User: What is the target?

Expert: It is an N-terminal domain-containing protein from Eubacteriales, possibly just one domain of it. Nothing here is measured: every structure and binding outcome is a model's prediction.

User: The target sequence is: MTNEMIIFNERIRLMNEGILEGTGNRIVVEDVEGNKLELDEPEEIHTFLGWKKLGYSVMKGQKAISKLVIWKHVIKKAKSENEEDDEKMFQKLAFFFKASQVEPLKEQKGV

The starting 81-residue minibinder is: SESPMERARRIYRRVVRGAEEGDVEDMVPSEAEVASMSNADARALAAVNGLNPSYFSNKQIRKILLELAGEGPIVVDDDDD

Co-folded model of the target and the binder:
């Protein structure tokens, strides 16, 4: 199962529990048997670093709404075109936050 | 006994002086913090986060630490130095 699917399944669970809202965007997903389901797309969630890369910072005192074990891929790039990259995989517990827990980053401290 | 998360938090506080406990549950050191920690502490922090550090150089470990809490793959150069 990819990290995208792990995170998406958690977004569904959180929306069903009332923790995340739907976005109003209707999407179609397939289960493992090929059945198609239509649902309201849940809000996005990201780690602290994920939000930071999007230009947002998790507000002080906020707690993660979910803790997920995800796959981390570490790729060693080959030194030459004739060699293959080396990939190592491991699992890591990651902490996720929703949009209401973040604020836009400021370039200077003091605001 | 100490859980893996408790060990990671303890190591994080030891090697990342000035970080406020409880501000963010995800333990992501800054570039300055990663650069200043010892090789042993960097490897210990990586290990408690699930990485087997024996596969990686000290330089690679520090790159991994900076992206460990991210959502995508981590790319390091194959550094034979």
């Amino acid at each position: 199962m990819t990290n995208e699917m792990i995170i998406f399944n958690e977004r569904i669970r959180l929306m069903n529990e009332g923790i995340l809202e739907g976005t109003g965007n209707r999407i179609v997903v397939e289960d493992v048997e090929g059945n198609k389901l239509e649902l309201d797309e849940p809000e996005e969630i990201h780690t602290f670093l994920g939000w930071k890369k999007l230009g947002y910072s998790v507000m002080k005192g906020q707690k993660a709404i979910s803790k997920l074990v995800i796959w981390k891929h570490v790729i060693k790039k080959a030194k030459s075109e004739n060699e293959e990259d080396d990939e190592k995989m491991f699992q890591k517990l990651a902490f996720f936050f929703k949009a209401s827990q973040v604020e836009p980053l400021k370039e200077q401290k003091g605001v | 006994s100490e859980s893996p998360m408790e060990r990671a938090r303890r190591i994080y506080r030891r090697v990342v002086r000035g970080a406020e406990e409880g501000d963010v549950e995800d333990m992501v050191p800054s570039e300055a913090e990663v650069a200043s920690m010892s090789n042993a502490d960097a490897r210990a922090l990586a290990a408690v986060n699930g990485l087997n550090p024996s596969y990686f150089s000290n330089k690679q470990i520090r790159k991994i630490l900076l992206e460990l809490a991210g959502e995508g793959p981590i790319v390091v150069d194959d550094d034979d130095d």

Where does it sit?

Expert: Its C-terminal strand pairs with the lysine-rich target strand around His73 to Lys77. Nearby binder residues cover target Val74 and Phe90, reach target His46 and Thr47, and touch target Phe95. From here on, residues belong to the binder unless marked as the target's.

User: The first step is M5R, I64Y and G70N. Met5 rests on target Phe95, Ile64 on target Val74, and Gly70's backbone hydrogen-bonds to target Lys72. True or false: this variant is predicted to outperform the starting design.

Expert: False, it would underperform, so the start remains the current lead. No reliable pose emerges, leaving the new contacts unknown. Added charge, added bulk or the loss of a flexible glycine could each be responsible.

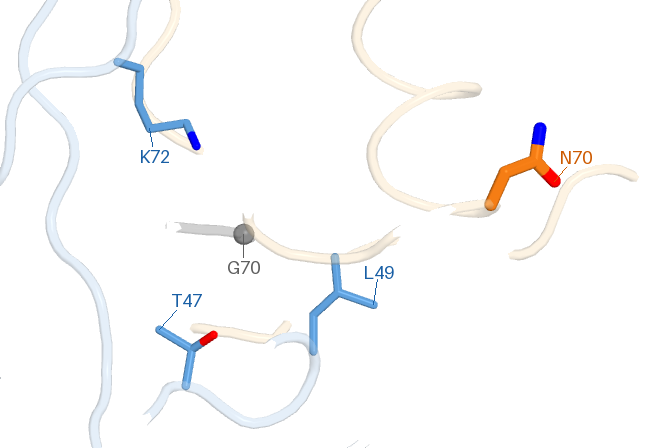
G70N overlaid on the earlier pose near target Thr47, Leu49 and Lys72, with the old side chain gray, the new orange and target residues blue. Throughout, dashed lines are the polar contacts of just the one model drawn; only those that persist from model to model count as bonds in the text.

User: Next come E25V and I74Y. Glu25 forms a salt bridge with target Lys67 and touches target Lys63 and Phe95. Ile74 pairs with the target strand and lies against target Lys72 and Val74. Is the variant expected to keep, gain or lose binding?

Expert: It is likely to lose a great deal. Its placement is uncertain, but valine cannot form the salt bridge, and tyrosine may crowd the paired strands.

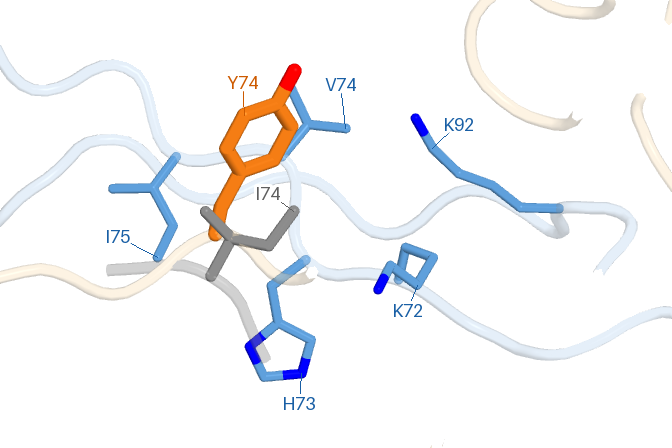
I74Y with target Lys72, His73, Val74 and Ile75.

User: Asp26 forms a salt bridge with target Lys92, and Leu68 sits against target Phe90 and Lys92. Would I regret ordering D26E with L68D?

Expert: Probably; predicted binding gets worse. Without a dependable pose, I can only infer that aspartate covers an aromatic ring poorly, even with a lysine nearby.

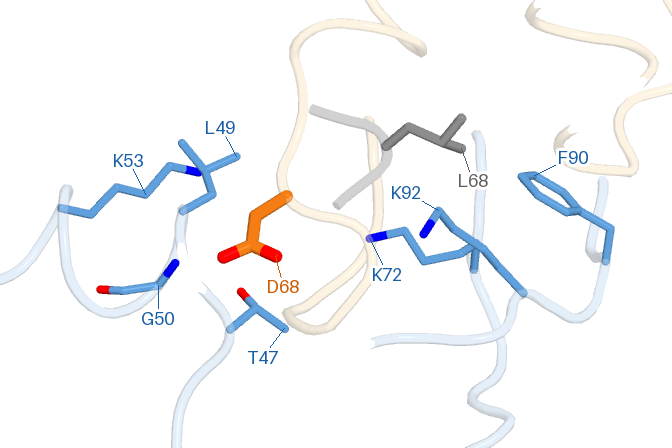
L68D overlaid on the earlier pose near target Lys72, Phe90 and Lys92.

User: How would predicted binding shift with E25Q, L51F and Q60W? Glu25 pairs with target Lys67, Leu51 leans on target Phe90, and Gln60 grazes target Lys76.

Expert: It would likely weaken. The model settles on no clear arrangement. Glutamine removes a charge and two large rings need room, but these effects cannot be separated.

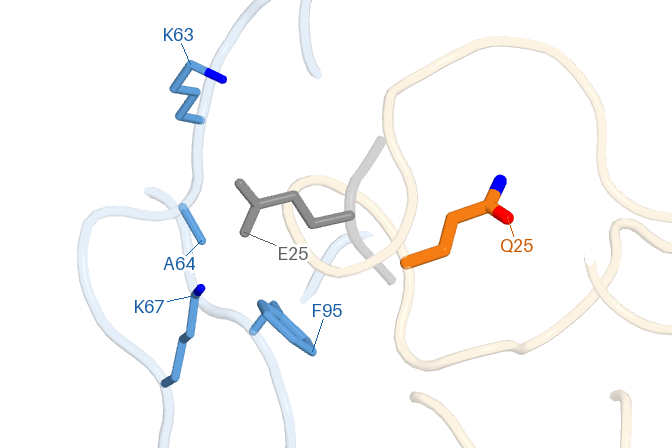
E25Q with target Lys63, Lys67 and Phe95.

User: Tag E20P, D26E and G72S as better, worse or tie. Glu20 has no lasting contact, Asp26 pairs with target Lys92, and Gly72's backbone bonds to target Lys72.

Expert: Far worse, by prediction, with no trustworthy pose. Proline may disrupt the first helix, and serine may restrict the backbone just before the strand.

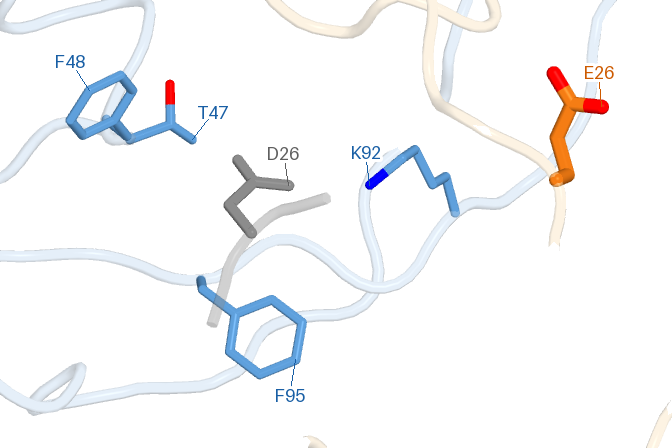
D26E overlaid on the earlier pose near target Lys92 and Phe95.

User: Asp23 only brushes target Lys60, while Leu51 meets target Phe90. True or false: D23L with L51I is predicted to beat the current lead.

Expert: False, it would fall far behind. The new contacts are unresolved. Isoleucine branches closer to the backbone and may fit differently, though losing an acid near a lysine could also matter.

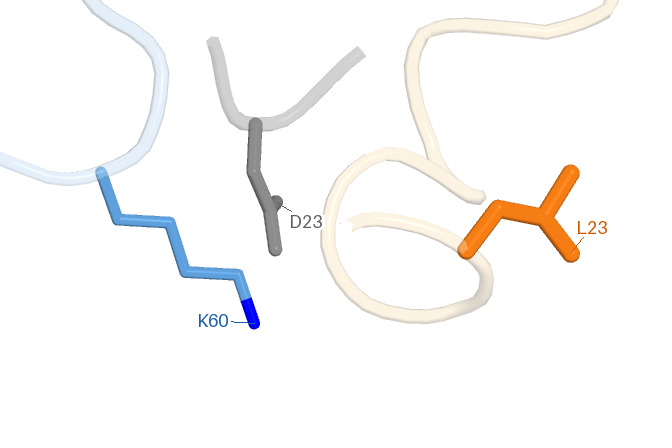
D23L overlaid on the earlier pose beside target Lys60.

User: Take E25D and D78E. Glu25 reaches target Lys67, and Asp78 lies against target Lys79. Should I expect binding to hold, rise or fall?

Expert: It is predicted to fall sharply, and no firm pose appears. Both edits preserve charge, so side-chain length or backbone preference may matter at one or both positions.

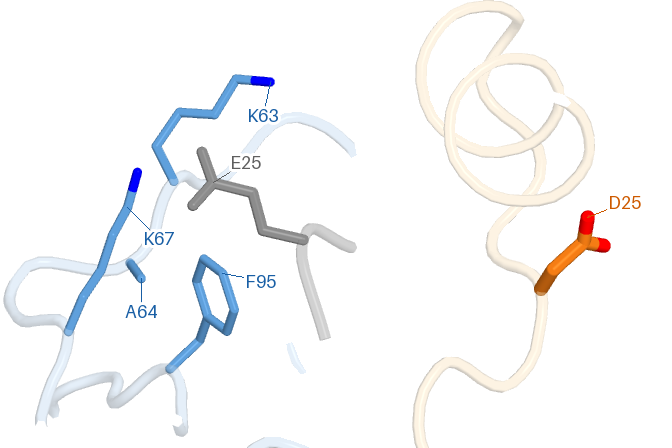
E25D overlaid on the earlier pose near target Lys63, Lys67 and Phe95.

User: Would E25A, G50S and L68A be a regrettable order? Glu25 pairs with target Lys67, Gly50 skims target Phe90 and Gln91, and Leu68 covers target Phe90 and Lys92.

Expert: Probably, as modelled binding declines. The binder cannot be placed with confidence. The alanines presumably give up a salt bridge and hydrophobic cover, while serine's part is unknown.

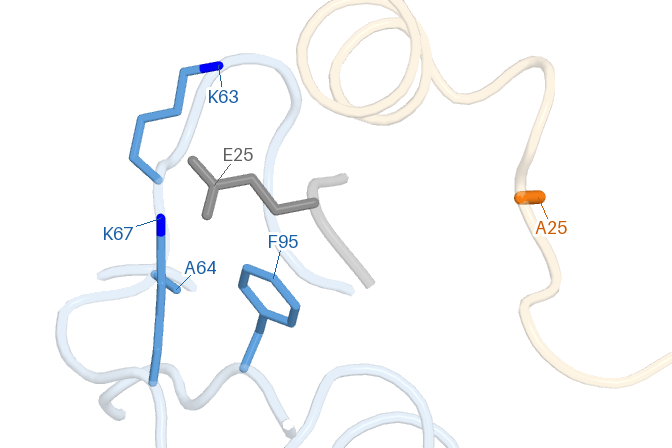
E25A overlaid on the earlier pose near target Lys63, Lys67 and Phe95.

User: Met5 and Glu25 both touch target Phe95, and Glu71 hydrogen-bonds to target His46 and the backbone of target Thr47. What would M5W, E25D and E71P do to binding?

Expert: They are predicted to weaken it. No convincing pose results. Proline lacks glutamate's hydrogen-bonding side chain, a plausible cost, but the other edits may contribute.

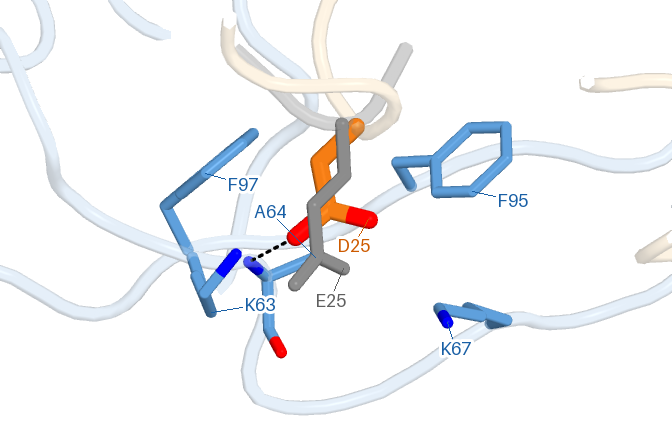
E25D with target Lys63, Lys67, Phe95 and Phe97.

User: Better, worse or tie for V24I, I64A and L68K? Val24 has no regular contact, Ile64 meets target Val74, and Leu68 meets target Phe90 and Lys92.

Expert: Much worse in the prediction, with the pose undetermined. Alanine probably leaves a gap, and lysine brings positive charge close to target lysines.

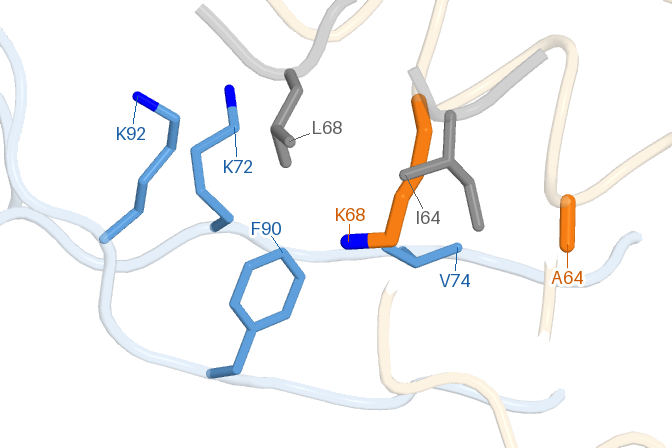
L68K and I64A overlaid on the earlier pose near target Lys72, Val74, Phe90 and Lys92.

User: Now M5L and V24I. Met5 touches target Phe95, and Val24 holds nothing consistently. True or false: the model favors this over the current lead.

Expert: False, the two would roughly tie, and the current lead stays. Leu5 leaves target Phe95, while Ile24 just reaches it. Asp23 gains a salt bridge to target Lys63, but Phe56 loses target Lys76 and Val76 loses target Val74. Met5's contact therefore looks dispensable, and V24I is unlikely to explain the previous drop alone.

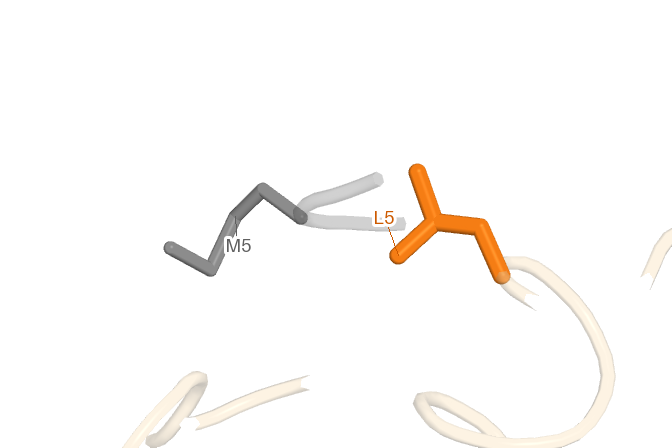
M5L with the old binder overlaid on the new pose and no target residue close enough to draw.

User: Ile64 rests on target Val74, and Pro73 lightly touches target His73 and Ile75. Are I64V and P73D expected to keep, gain or lose binding?

Expert: They are likely to lose a lot. No credible pose is found. Valine may fall short of its partner, or proline's rigidity may help position the strand.

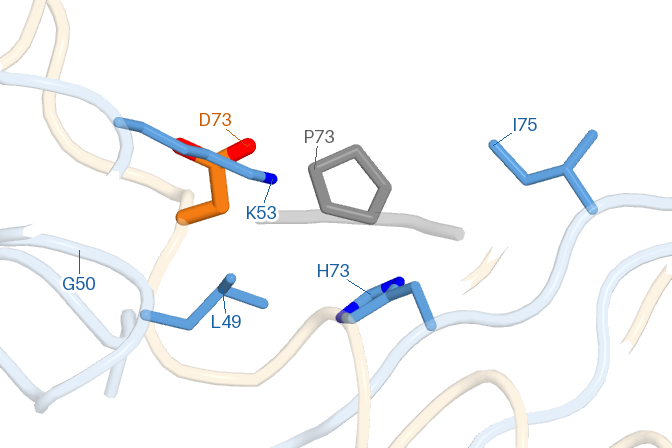
P73D overlaid on the earlier pose near target Lys53, His73 and Ile75.

User: Would I regret L51Y, Y55F and F56W? Leu51 contacts target Phe90. Tyr55 lies on target Lys88, with its backbone bonded to target Lys76. Phe56 touches both lysines and target Val74.

Expert: Probably; computed binding worsens. The pose is unclear, though two enlarged side chains might overfill this patch.

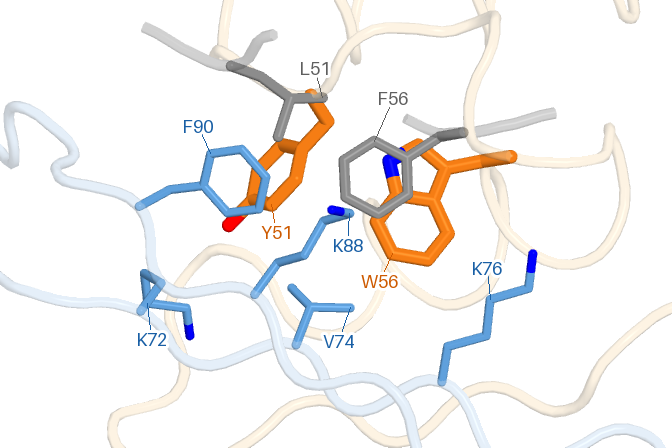
F56W and L51Y with target Val74, Lys76, Lys88 and Phe90.

User: How would predicted binding move with Y55F and E67L? Tyr55 contacts target Lys76 and Lys88, and Glu67 just grazes target Leu49 and Lys72.

Expert: It would probably strengthen greatly, and both edits carry forward as the current lead. Phe55 keeps tyrosine's contacts, and Leu67 still only grazes the same pair. The gains lie elsewhere: Val16 and Ala19 settle on target Phe95, and Ala19 forms a backbone hydrogen bond with target Ala64. Glu25 leaves target Phe95, and Val76 leaves target Val74.

The local contacts don't explain this, and neither edit can take sole credit. Y55F does now look an unlikely sole cause of the previous loss.

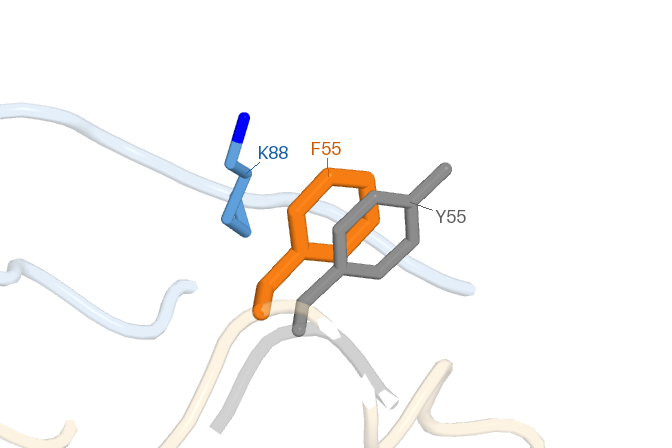
Y55F beside target Lys88.

User: Tag A19S, V24M and F56W. In the current lead, Ala19 contacts target Ala64 and Phe95, Val24 sits on target Phe48 and Val58, and Phe56 on target Val74 and Lys88.

Expert: Predicted to be far worse. The pose shifts, and Ser19 and Met24 hold no stable contact. Val16 leaves target Phe95, Glu20 loses its salt bridge to target Lys67, and Gly22 its backbone bond to target Gly61. Trp56 keeps its partners and adds target Lys76, and a few contacts appear elsewhere. The damage seems centered on the first helix and following loop, although both variants containing F56W fare poorly.

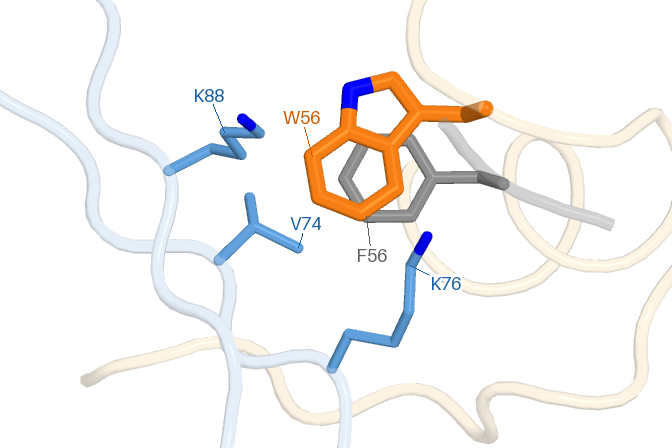
F56W with target Val74, Lys76 and Lys88.

User: Val24 lies on target Phe48 and Val58, and Met27 on target Phe48 and Phe97. True or false: V24K with M27I is predicted to outperform the current lead.

Expert: False, it would do far worse. Neither new residue stays in contact, and the binder shifts, losing backbone bonds from Ala19, Gly22 and Ala69. This hydrophobic patch probably suits neither a charge nor a shorter, branched replacement for methionine, though the edits aren't tested separately.

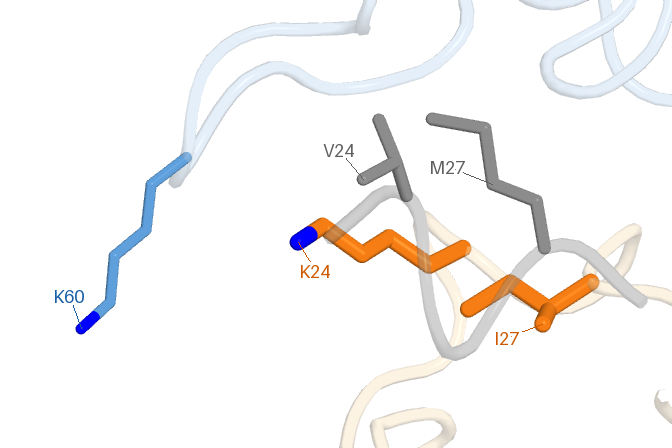
V24K and M27I near target Lys60, with the old binder overlaid on the new pose.

User: What is the binding forecast for E21D and V76I? Glu21 brushes target Gly61 and Lys63. Val76 pairs with the backbone of target Ile75 and Lys77 and touches target Lys76.

Expert: A large loss is likely. Ile76 keeps those contacts and adds target Val74, Asp21 brushes only target Lys63, and Val28 loses target Leu49. Such small changes don't readily explain the drop.

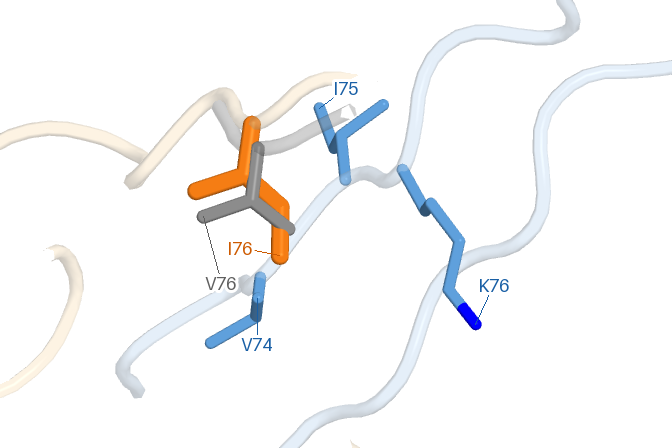
V76I with target Val74, Ile75 and Lys76.

User: Would I regret D23N, A69D and V75E? Asp23 has no persistent contact, Ala69 touches target Leu49 and bonds through its backbone to target Thr47, and Val75 lies against target Lys77.

Expert: No, predicted binding improves greatly, and all three edits join the current lead. Asp69 keeps alanine's contacts and adds hydrogen bonds to the backbone of target Phe48 and Leu49. Glu75 still lies against target Lys77, without a salt bridge, and Asn23 stays free. Val24 loses target Phe48, and Glu71 loses a hydrogen bond to target Thr47.

Aspartate is well suited to accepting bonds from backbone amides at the start of a helix, as these target residues are. That is a plausible explanation, but no variant isolates it.

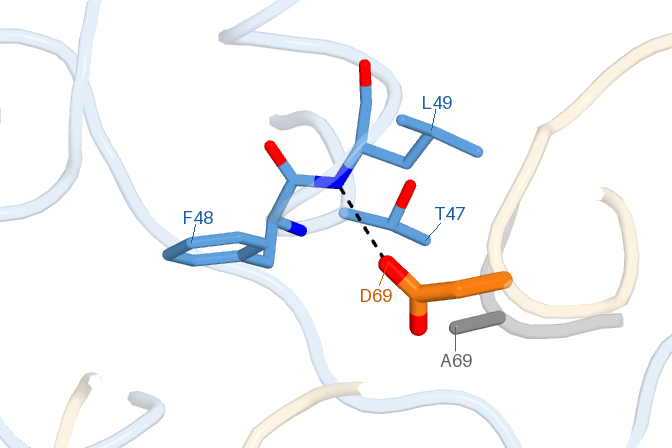
A69D with target Thr47, Phe48 and Leu49.

User: Which design is best overall?

Expert: The one carrying D23N, Y55F, E67L, A69D and V75E. Its modelled interface is confident, and it is predicted to bind far better than the start.

Its sequence is: SESPMERARRIYRRVVRGAEEGNVEDMVPSEAEVASMSNADARALAAVNGLNPSFFSNKQIRKILLLLDGEGPIEVDDDDD

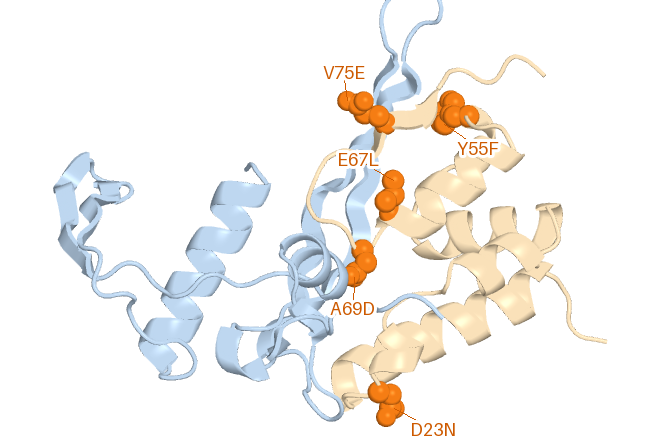
The whole final complex, with the target pale blue, the binder pale orange and side chains that differ from the start as orange spheres.

User: What does this target want from a binder?

Expert: The predictions favor a strand, Ile74 to Asp78, paired with the backbone of target His73, Ile75 and Lys77. Before it, Gly70 and Gly72 bond to target Lys72, while the acids Asp69 and Glu71 hydrogen-bond along target His46 to Leu49.

They also favor two hydrophobic groups. Leu51, Ile64 and Leu68 cover target Phe90 and Val74, with phenylalanines at 55 and 56 against target Lys88. Val16 and Ala19 rest on target Phe95, while Val24, Met27 and Val28 share target Phe48, Val58 and Phe97. Backbone bonds from Ala19 and Gly22, and Glu20's salt bridge to target Lys67, support that side.

Since edits come in groups, the cautions are tentative. The predictions argue against charge at 24 or 68, shrinking or enlarging Ile64, larger rings at 51 or 56, and disturbing the loop from 70 to 73. Every variant replacing Glu25 also fares worse, even though the final interface does not rely on it directly.